# Reshaping a three-helix minibinder against the translation inhibitor RaiA

The target is RaiA, a ribosome-associated translation inhibitor from a Deltaproteobacteria bacterium; the sequence used may be one domain of it. Both the structures and the binding effects described here were computed by a prediction model, and none was measured in a laboratory.

Target sequence: MKLSVTFRHLETDRAVKQYIQEKVKKLEKYMMNPKEGHVVLSVEKFLHSAEMTMVGDGMTYISEGKDRDLYTAIDQMVEKMDRQIREKREKGKRKNLSQRRKKAKPVE

Starting binder: SEEEAEELFAALKALAEKSGNPNALILVRYYESAREAHEEGTISEEDFREVQRFFLRVLASELANQ

Here is the predicted structure of the unmutated complex.
Amino acid sequence: MKLSVTFRHLETDRAVKQYIQEKVKKLEKYMMNPKEGHVVLSVEKFLHSAEMTMVGDGMTYISEGKDRDLYTAIDQMVEKMDRQIREKREKGKRKNLSQRRKKAKPVE
Amino acid sequence: SEEEAEELFAALKALAEKSGNPNALILVRYYESAREAHEEGTISEEDFREVQRFFLRVLASELANQ
Repeated sequence: MKLSVTFRHLETDRAVKQYIQEKVKKLEKYMMNPKEGHVVLSVEKFLHSAEMTMVGDGMTYISEGKDRDLYTAIDQMVEKMDRQIREKREKGKRKNLSQRRKKAKPVE
Repeated sequence: SEEEAEELFAALKALAEKSGNPNALILVRYYESAREAHEEGTISEEDFREVQRFFLRVLASELANQ
């Protein structure tokens, strides 16, 4: 998956990028078609924010994390993203079971 | 072009506001926040172009899947 990271009010940091890439790689295991993601890291005063938008499986996933510690904010962002992927995947499984009894394939 | 990007964003923002799509409204805020940061010099021209490319595409897709 293509992943870009933007640092706002923060110096770019290879270790931080690598940490995010590693965590996101684990998320890809739960997606059928991960395509692209974008992470914005920022700080205001002492509060770090990590915001992620990811697209795949015909879906858009959005999550964020906030903490005084940057790595903790990233972990929260990833955890919330993981939950969204798993929840939409379970919803998709129920939809597929429902469709196999009926009509033509839905559009999309 | 920059003019085309801003025209597209304005149209997508209007659609997002009319639809009330929560994801689309969040994406609109992310775009506007990045534009403000770019105007302040907080992010580079290159980073802002990447934001434009990514978020305009995702926002359009989100509203089309409505």

The binder is a 66-residue minibinder with three helices. In the predicted complex, helices 2 and 3 and the loop between them lie against the target's strands. On helix 2, N23, I26, L27 and Y30 gathered around the target's I62, with Y30 also touching its E51, while S33 hydrogen-bonded to its R8. On helix 3, F54 and F55 covered the target's H38 and T53, R53 and R57 paired with its E36, and E62 hydrogen-bonded to its T60. Each candidate below changed the template, meaning the best design so far.

1. The first candidate carried R53H, on helix 3. Binding after R53H is predicted to be weaker, so the starting design remained the template. R53 had formed a salt bridge with the target's E36, though it also sat near the like-charged K2. H53 had no reliably placed contacts. Histidine is mostly neutral at ordinary pH, so a weaker attraction to E36 may be the cause.

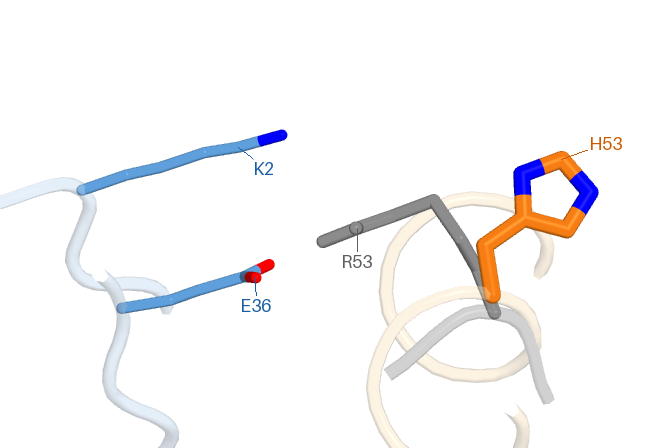
R53H on the binder, with the old side chain in gray, the new one in orange and target residues K2 and E36 in blue. The close-ups each come from a single predicted structure, whose polar contacts are dashed; the text goes by what most predictions agree on, which may be fewer bonds.

2. Next came Y30R, in the middle of helix 2. After Y30R, the predicted affinity for the target is much higher, and this design became the template. Y30 had rested against the target's E51 and I62. R30 kept the contact with E51 and added a salt bridge to it, along with hydrogen bonds to the target's T53 and to the backbone of its M52 and S63. A positive, hydrogen-bonding side chain probably suits this acidic, polar patch better than an aromatic ring.

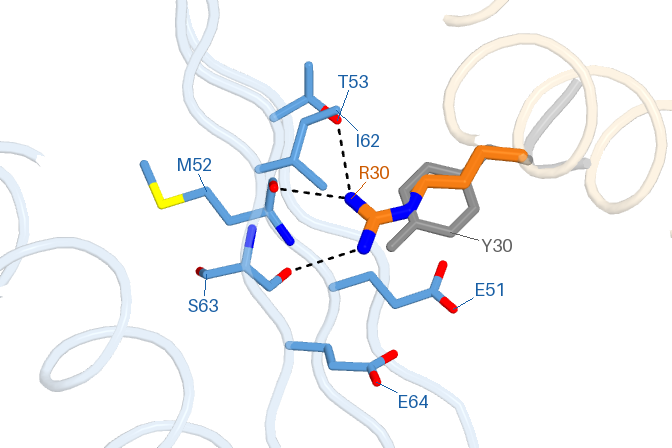
Y30R on the binder, with target residues E51, M52, T53, I62, S63 and E64.

3. This candidate paired R57L with E62L, both on helix 3. If we introduce R57L and E62L together, what the model predicts is looser binding, so the template stayed. R57 had a salt bridge with the target's E36, and L57 found no lasting partner. E62 had a hydrogen bond to the target's T60, which L62 replaced with simple packing. Losing polar partners plausibly hurt, but the pair cannot be split into separate effects.

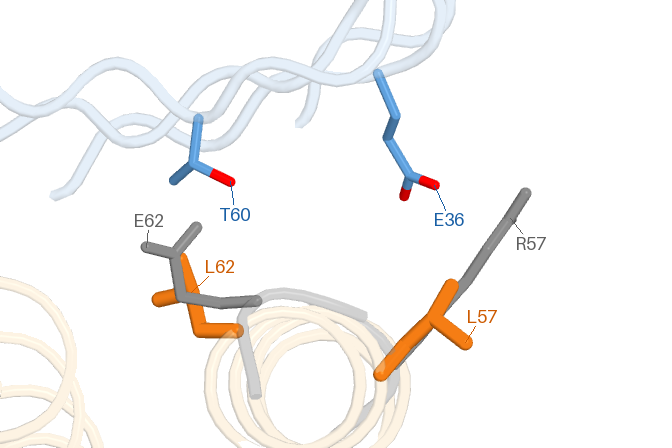
R57L and E62L on the binder, with target residues E36 and T60.

4. R30L put an oily side chain at position 30 of helix 2. In the presence of R30L, predicted binding to the target appears severely diminished, and the template was kept. The salt bridge to the target's E51 and the hydrogen bonds to M52, T53 and S63 all disappeared, leaving L30 only slight contact with E51 and T53. Leucine has neither charge nor hydrogen-bonding groups in its side chain, which likely explains the drop.

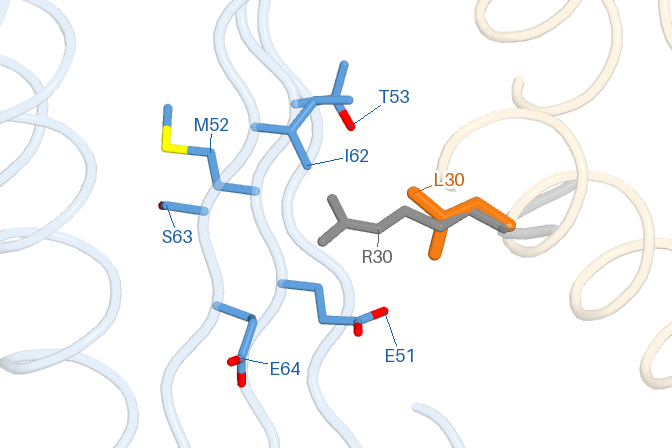
R30L on the binder, with target residues E51, M52, T53, I62, S63 and E64.

5. L27K and E40A were introduced together on helix 2. Now, when it comes to this pair, predicted binding to the target gets far worse, and the template was unchanged. L27 had packed against the target's T53 and I62, whereas E40 had only grazed its R8. Neither new residue could be placed reliably. A charged lysine is a poor match for oily I62, which may be much of the problem, though the pairing leaves this unproven.

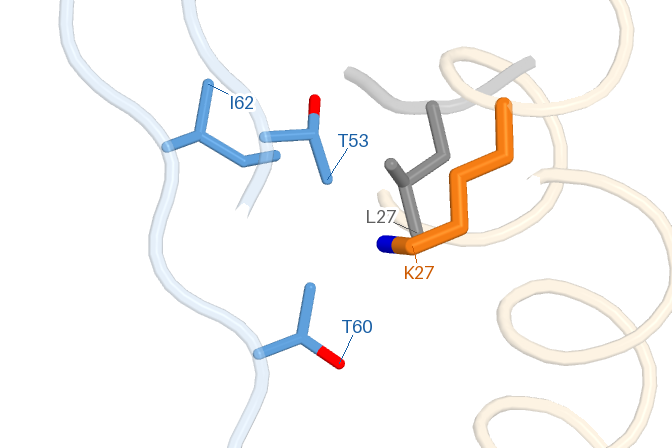
L27K on the binder, with target residues T53, T60 and I62.

6. T42Y enlarged a side chain in the loop between helices 2 and 3. Binding after T42Y is predicted to be about the same, so the template was retained. T42 had touched the target's H9; Y42 touched both H9 and R8. Elsewhere, E36 of the binder gained a salt bridge with the target's R8, while L27 lost its contact with T53. The extra reach of the larger ring seems to have brought no net benefit.

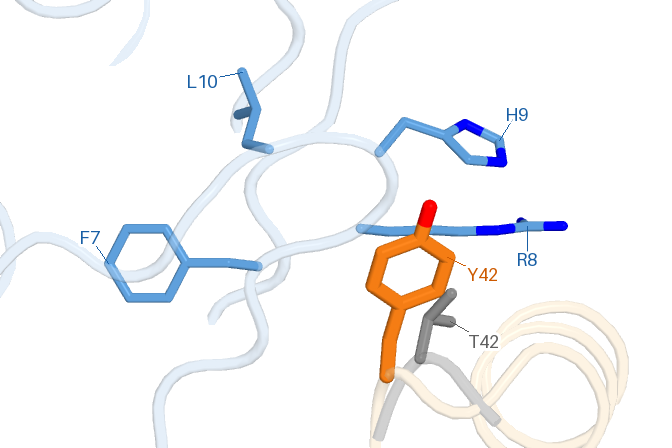
T42Y on the binder, with target residues F7, R8, H9 and L10.

7. R30K and E40M were tried together on helix 2. After these replacements, the predicted affinity for the target is far lower, and the template held. K30 preserved the salt bridge with the target's E51 but lost the hydrogen bonds to M52, T53 and S63. M40 had no steady contact, and E40 had offered little before it. Lysine has fewer hydrogen-bonding groups than arginine, so charge alone may not be enough at position 30.

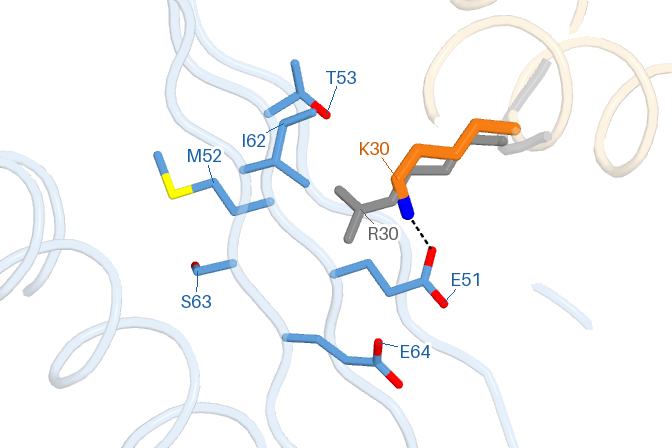
R30K on the binder, with target residues E51, M52, T53, I62, S63 and E64.

8. R30M was combined with S33D, one helical turn further along helix 2. If we introduce both, what we should expect from the model is much looser binding, so the template stayed in place. M30 packed against the target's V40, E51, M52 and T53 but had no polar bonds. D33 gained a salt bridge with the target's R8 while sitting near its like-charged E51. The binder also shifted in its predicted pose, so the loss cannot be assigned to either residue.

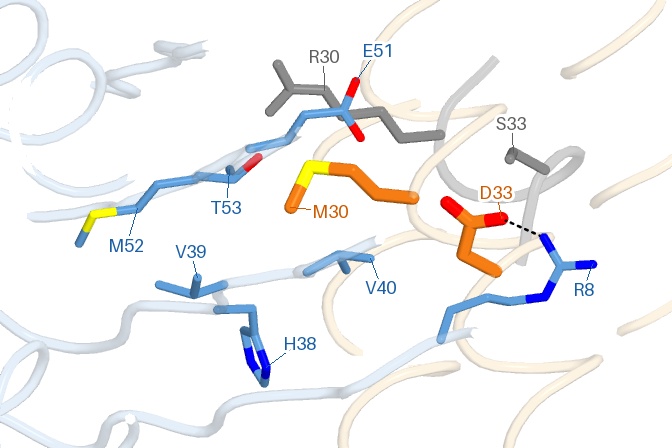
R30M and S33D on the binder, with target residues R8, H38, V39, V40, E51, M52 and T53.

9. Three helix 2 replacements came together: L27Q, A37G and E40D. In their presence, predicted binding to the target appears diminished, and the template was kept. Q27 exchanged L27's packing on the target's T53 and I62 for one hydrogen bond to T53. G37 had less contact with the target's R8 than A37, and D40 grazed R8 much as E40 had. Lost oily contact with I62 is one plausible reason among the three changes.

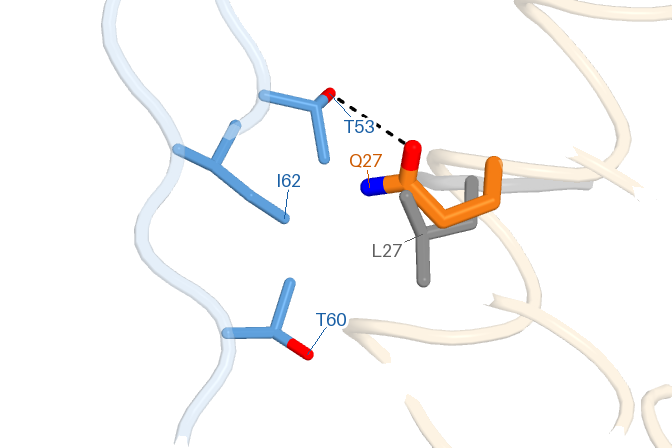
L27Q on the binder, with target residues T53, T60 and I62.

10. S61I was a single replacement near the end of helix 3. Now, when it comes to S61I, predicted binding to the target gets better, and the design became the new template. S61 had no steady partner, while I61 packed against the target's G58 and T60. The larger, oily side chain probably fills space that serine left open. The binder's E36 also gained a salt bridge with the target's R8.

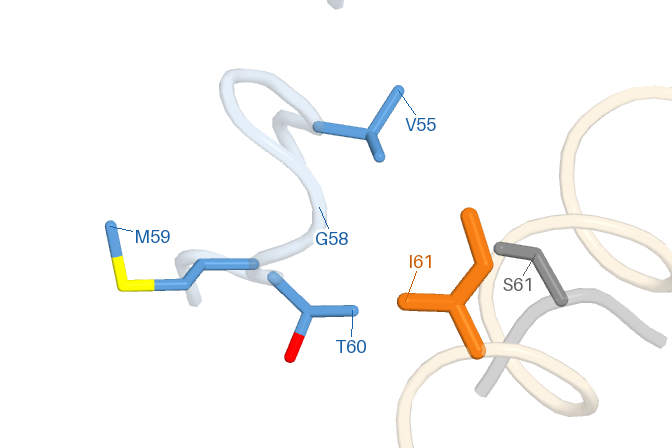
S61I on the binder, with target residues V55, G58, M59 and T60.

11. L27K on helix 2 was joined by F54K on helix 3. Binding after these two replacements is predicted to be much weaker, so the template did not change. L27 had packed on the target's I62, and F54 had covered its E36, G37, H38 and T53. Neither lysine was placed with confidence. Exchanging two oily side chains for charged ones likely weakened the packing, but their shares cannot be separated.

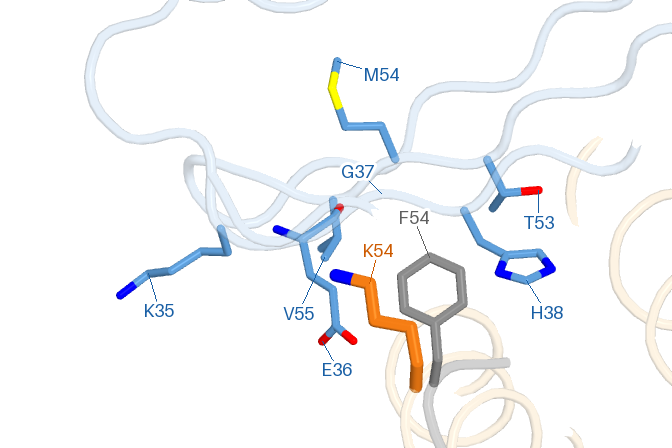
F54K on the binder, with target residues K35, E36, G37, H38, T53, M54 and V55.

12. R53Y, F54V and E62N all fell on helix 3. After this trio, the predicted affinity for the target is far lower, and the template stood. R53 now had only the like-charged K2 of the target nearby, F54 still provided broad packing, and E62 held its hydrogen bond to T60. None of the new contacts was reliable. Valine is much smaller than phenylalanine, so lost coverage may have contributed.

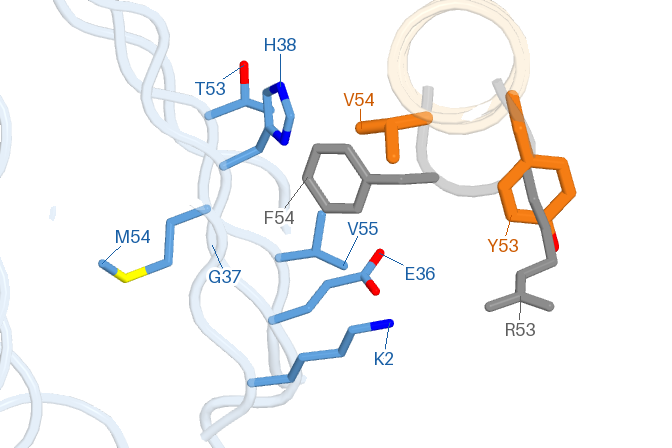
R53Y and F54V on the binder, with target residues K2, E36, G37, H38, T53, M54 and V55.

13. E2N on helix 1 accompanied E36R on helix 2. If we introduce both, what the model predicts is looser binding, so the template remained. Position 2 had no steady target contact before or after. E36 had a salt bridge with the target's R8, which R36 lost, and the neighboring E40 lost its own bonds to R8 and H9. Placing a positive charge near positive R8 is the likely fault.

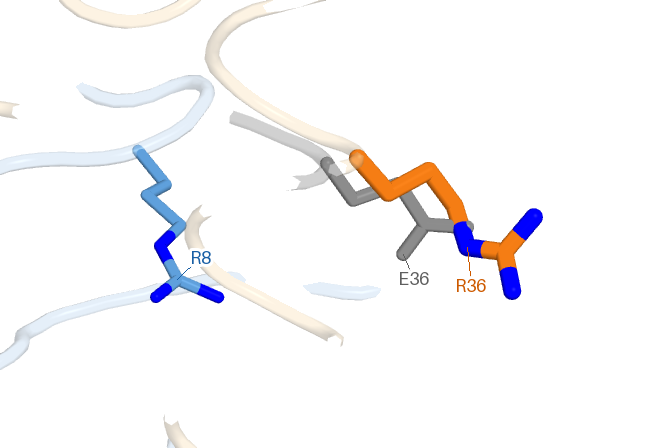
E36R on the binder, with target residue R8.

14. S33I on helix 2 was grouped with E50R and R57K on helix 3. In the presence of all three, predicted binding to the target appears roughly unaffected, and the template was kept. I33 lost S33's hydrogen bond to the target's R8, and R50 lost E50's salt bridge with its K2. K57 kept the salt bridge with E36, as expected from its matching charge. Any gains and losses are hidden within the group.

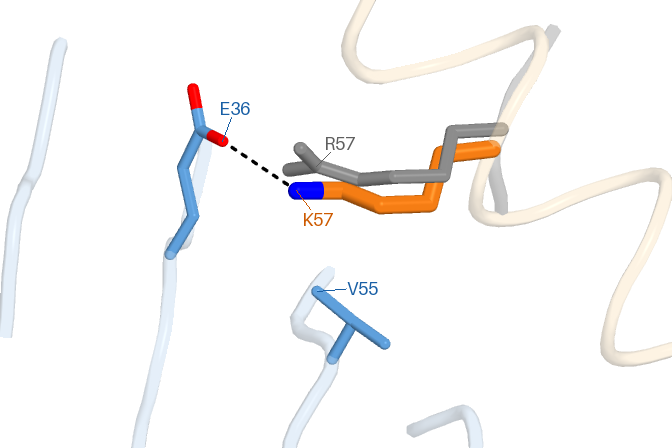
R57K on the binder, with target residues E36 and V55.

15. D47E and E50A were both on helix 3. Now, when it comes to this pair, predicted binding to the target gets better, and the design became the template. E47 only brushed the target's T6, while A50 gave up the salt bridge with its K2. I61 gained contact with the target's M59. These contacts do not clearly explain the improvement, nor show which replacement mattered.

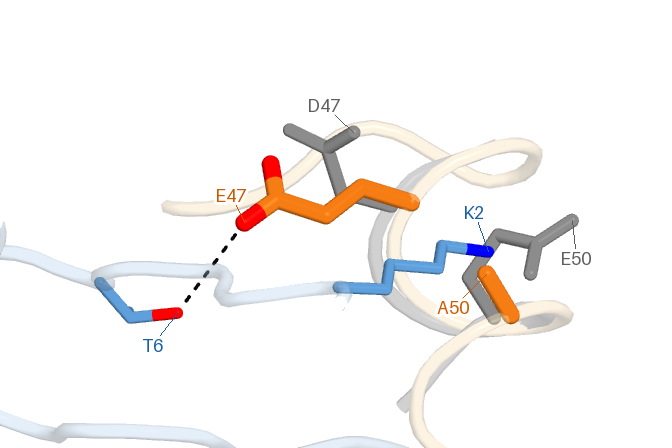
D47E and E50A on the binder, with target residues K2 and T6.

16. The last candidate combined T42S in the loop with F55Y and V58A on helix 3. Binding after these replacements is predicted to be stronger, and the design replaced the template. Y55 kept F55's packing on the target's H38 and T53 and added a hydrogen bond to H38. S42 and A58 made only light contacts, and S33 lost its bond to R8. Tyrosine's added polar group may have helped, but the trio does not isolate it.

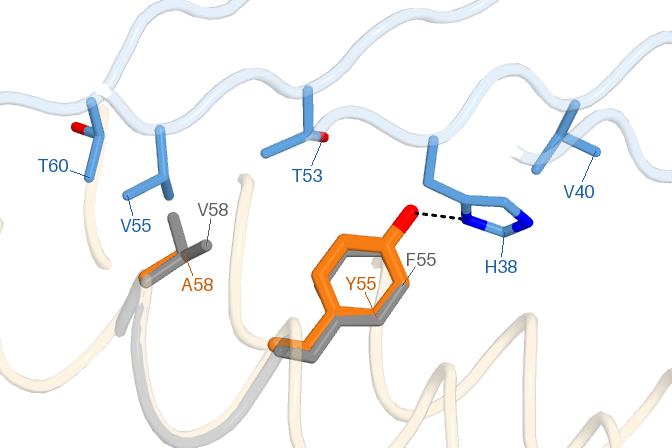
F55Y and V58A on the binder, with target residues H38, V40, T53, V55 and T60.

This last candidate is the overall best, and its binding is predicted to be far stronger than that of the starting design. It differs by Y30R, T42S, D47E, E50A, F55Y, V58A and S61I.

Final binder: SEEEAEELFAALKALAEKSGNPNALILVRRYESAREAHEEGSISEEEFRAVQRFYLRALAIELANQ

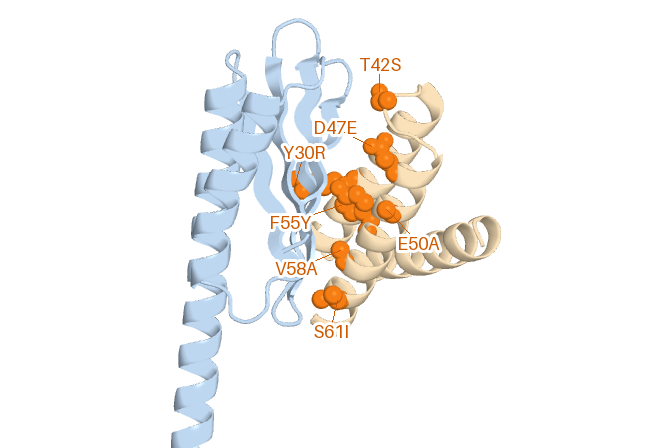
The whole final complex, with the target in pale blue, the binder in pale orange and the side chains that differ from the start as orange spheres.

What does this target want from a binder? The predictions favor arginine at position 30 above all, facing the target's E51, M52, T53 and S63. Tyrosine and leucine each fared far worse there in direct comparisons, as did lysine and methionine in combinations. Charge and several hydrogen bonds together seem to matter.

Around that anchor, they favor oily side chains: leucine at 27 against I62, a large aromatic at 54 over E36 to H38 and T53, and isoleucine at 61 near M59 and T60. Only the benefit at 61 was isolated. Lysine or glutamine at 27, and lysine or valine at 54, appeared only in weaker combinations. An aromatic at 55 also suits H38 and T53, with tyrosine a promising choice.

Charge should complement the target. An acid at 36 suits R8, and a positive residue at 57 suits E36, where lysine was tolerated within a neutral group. Glutamate at 62 is a sensible partner for T60, though its replacements were never tested alone. Position 42 looks tolerant, and the salt bridge from position 50 to K2 seems dispensable. The predictions advise against oily residues at 30, lysine facing I62 and positive charge beside R8.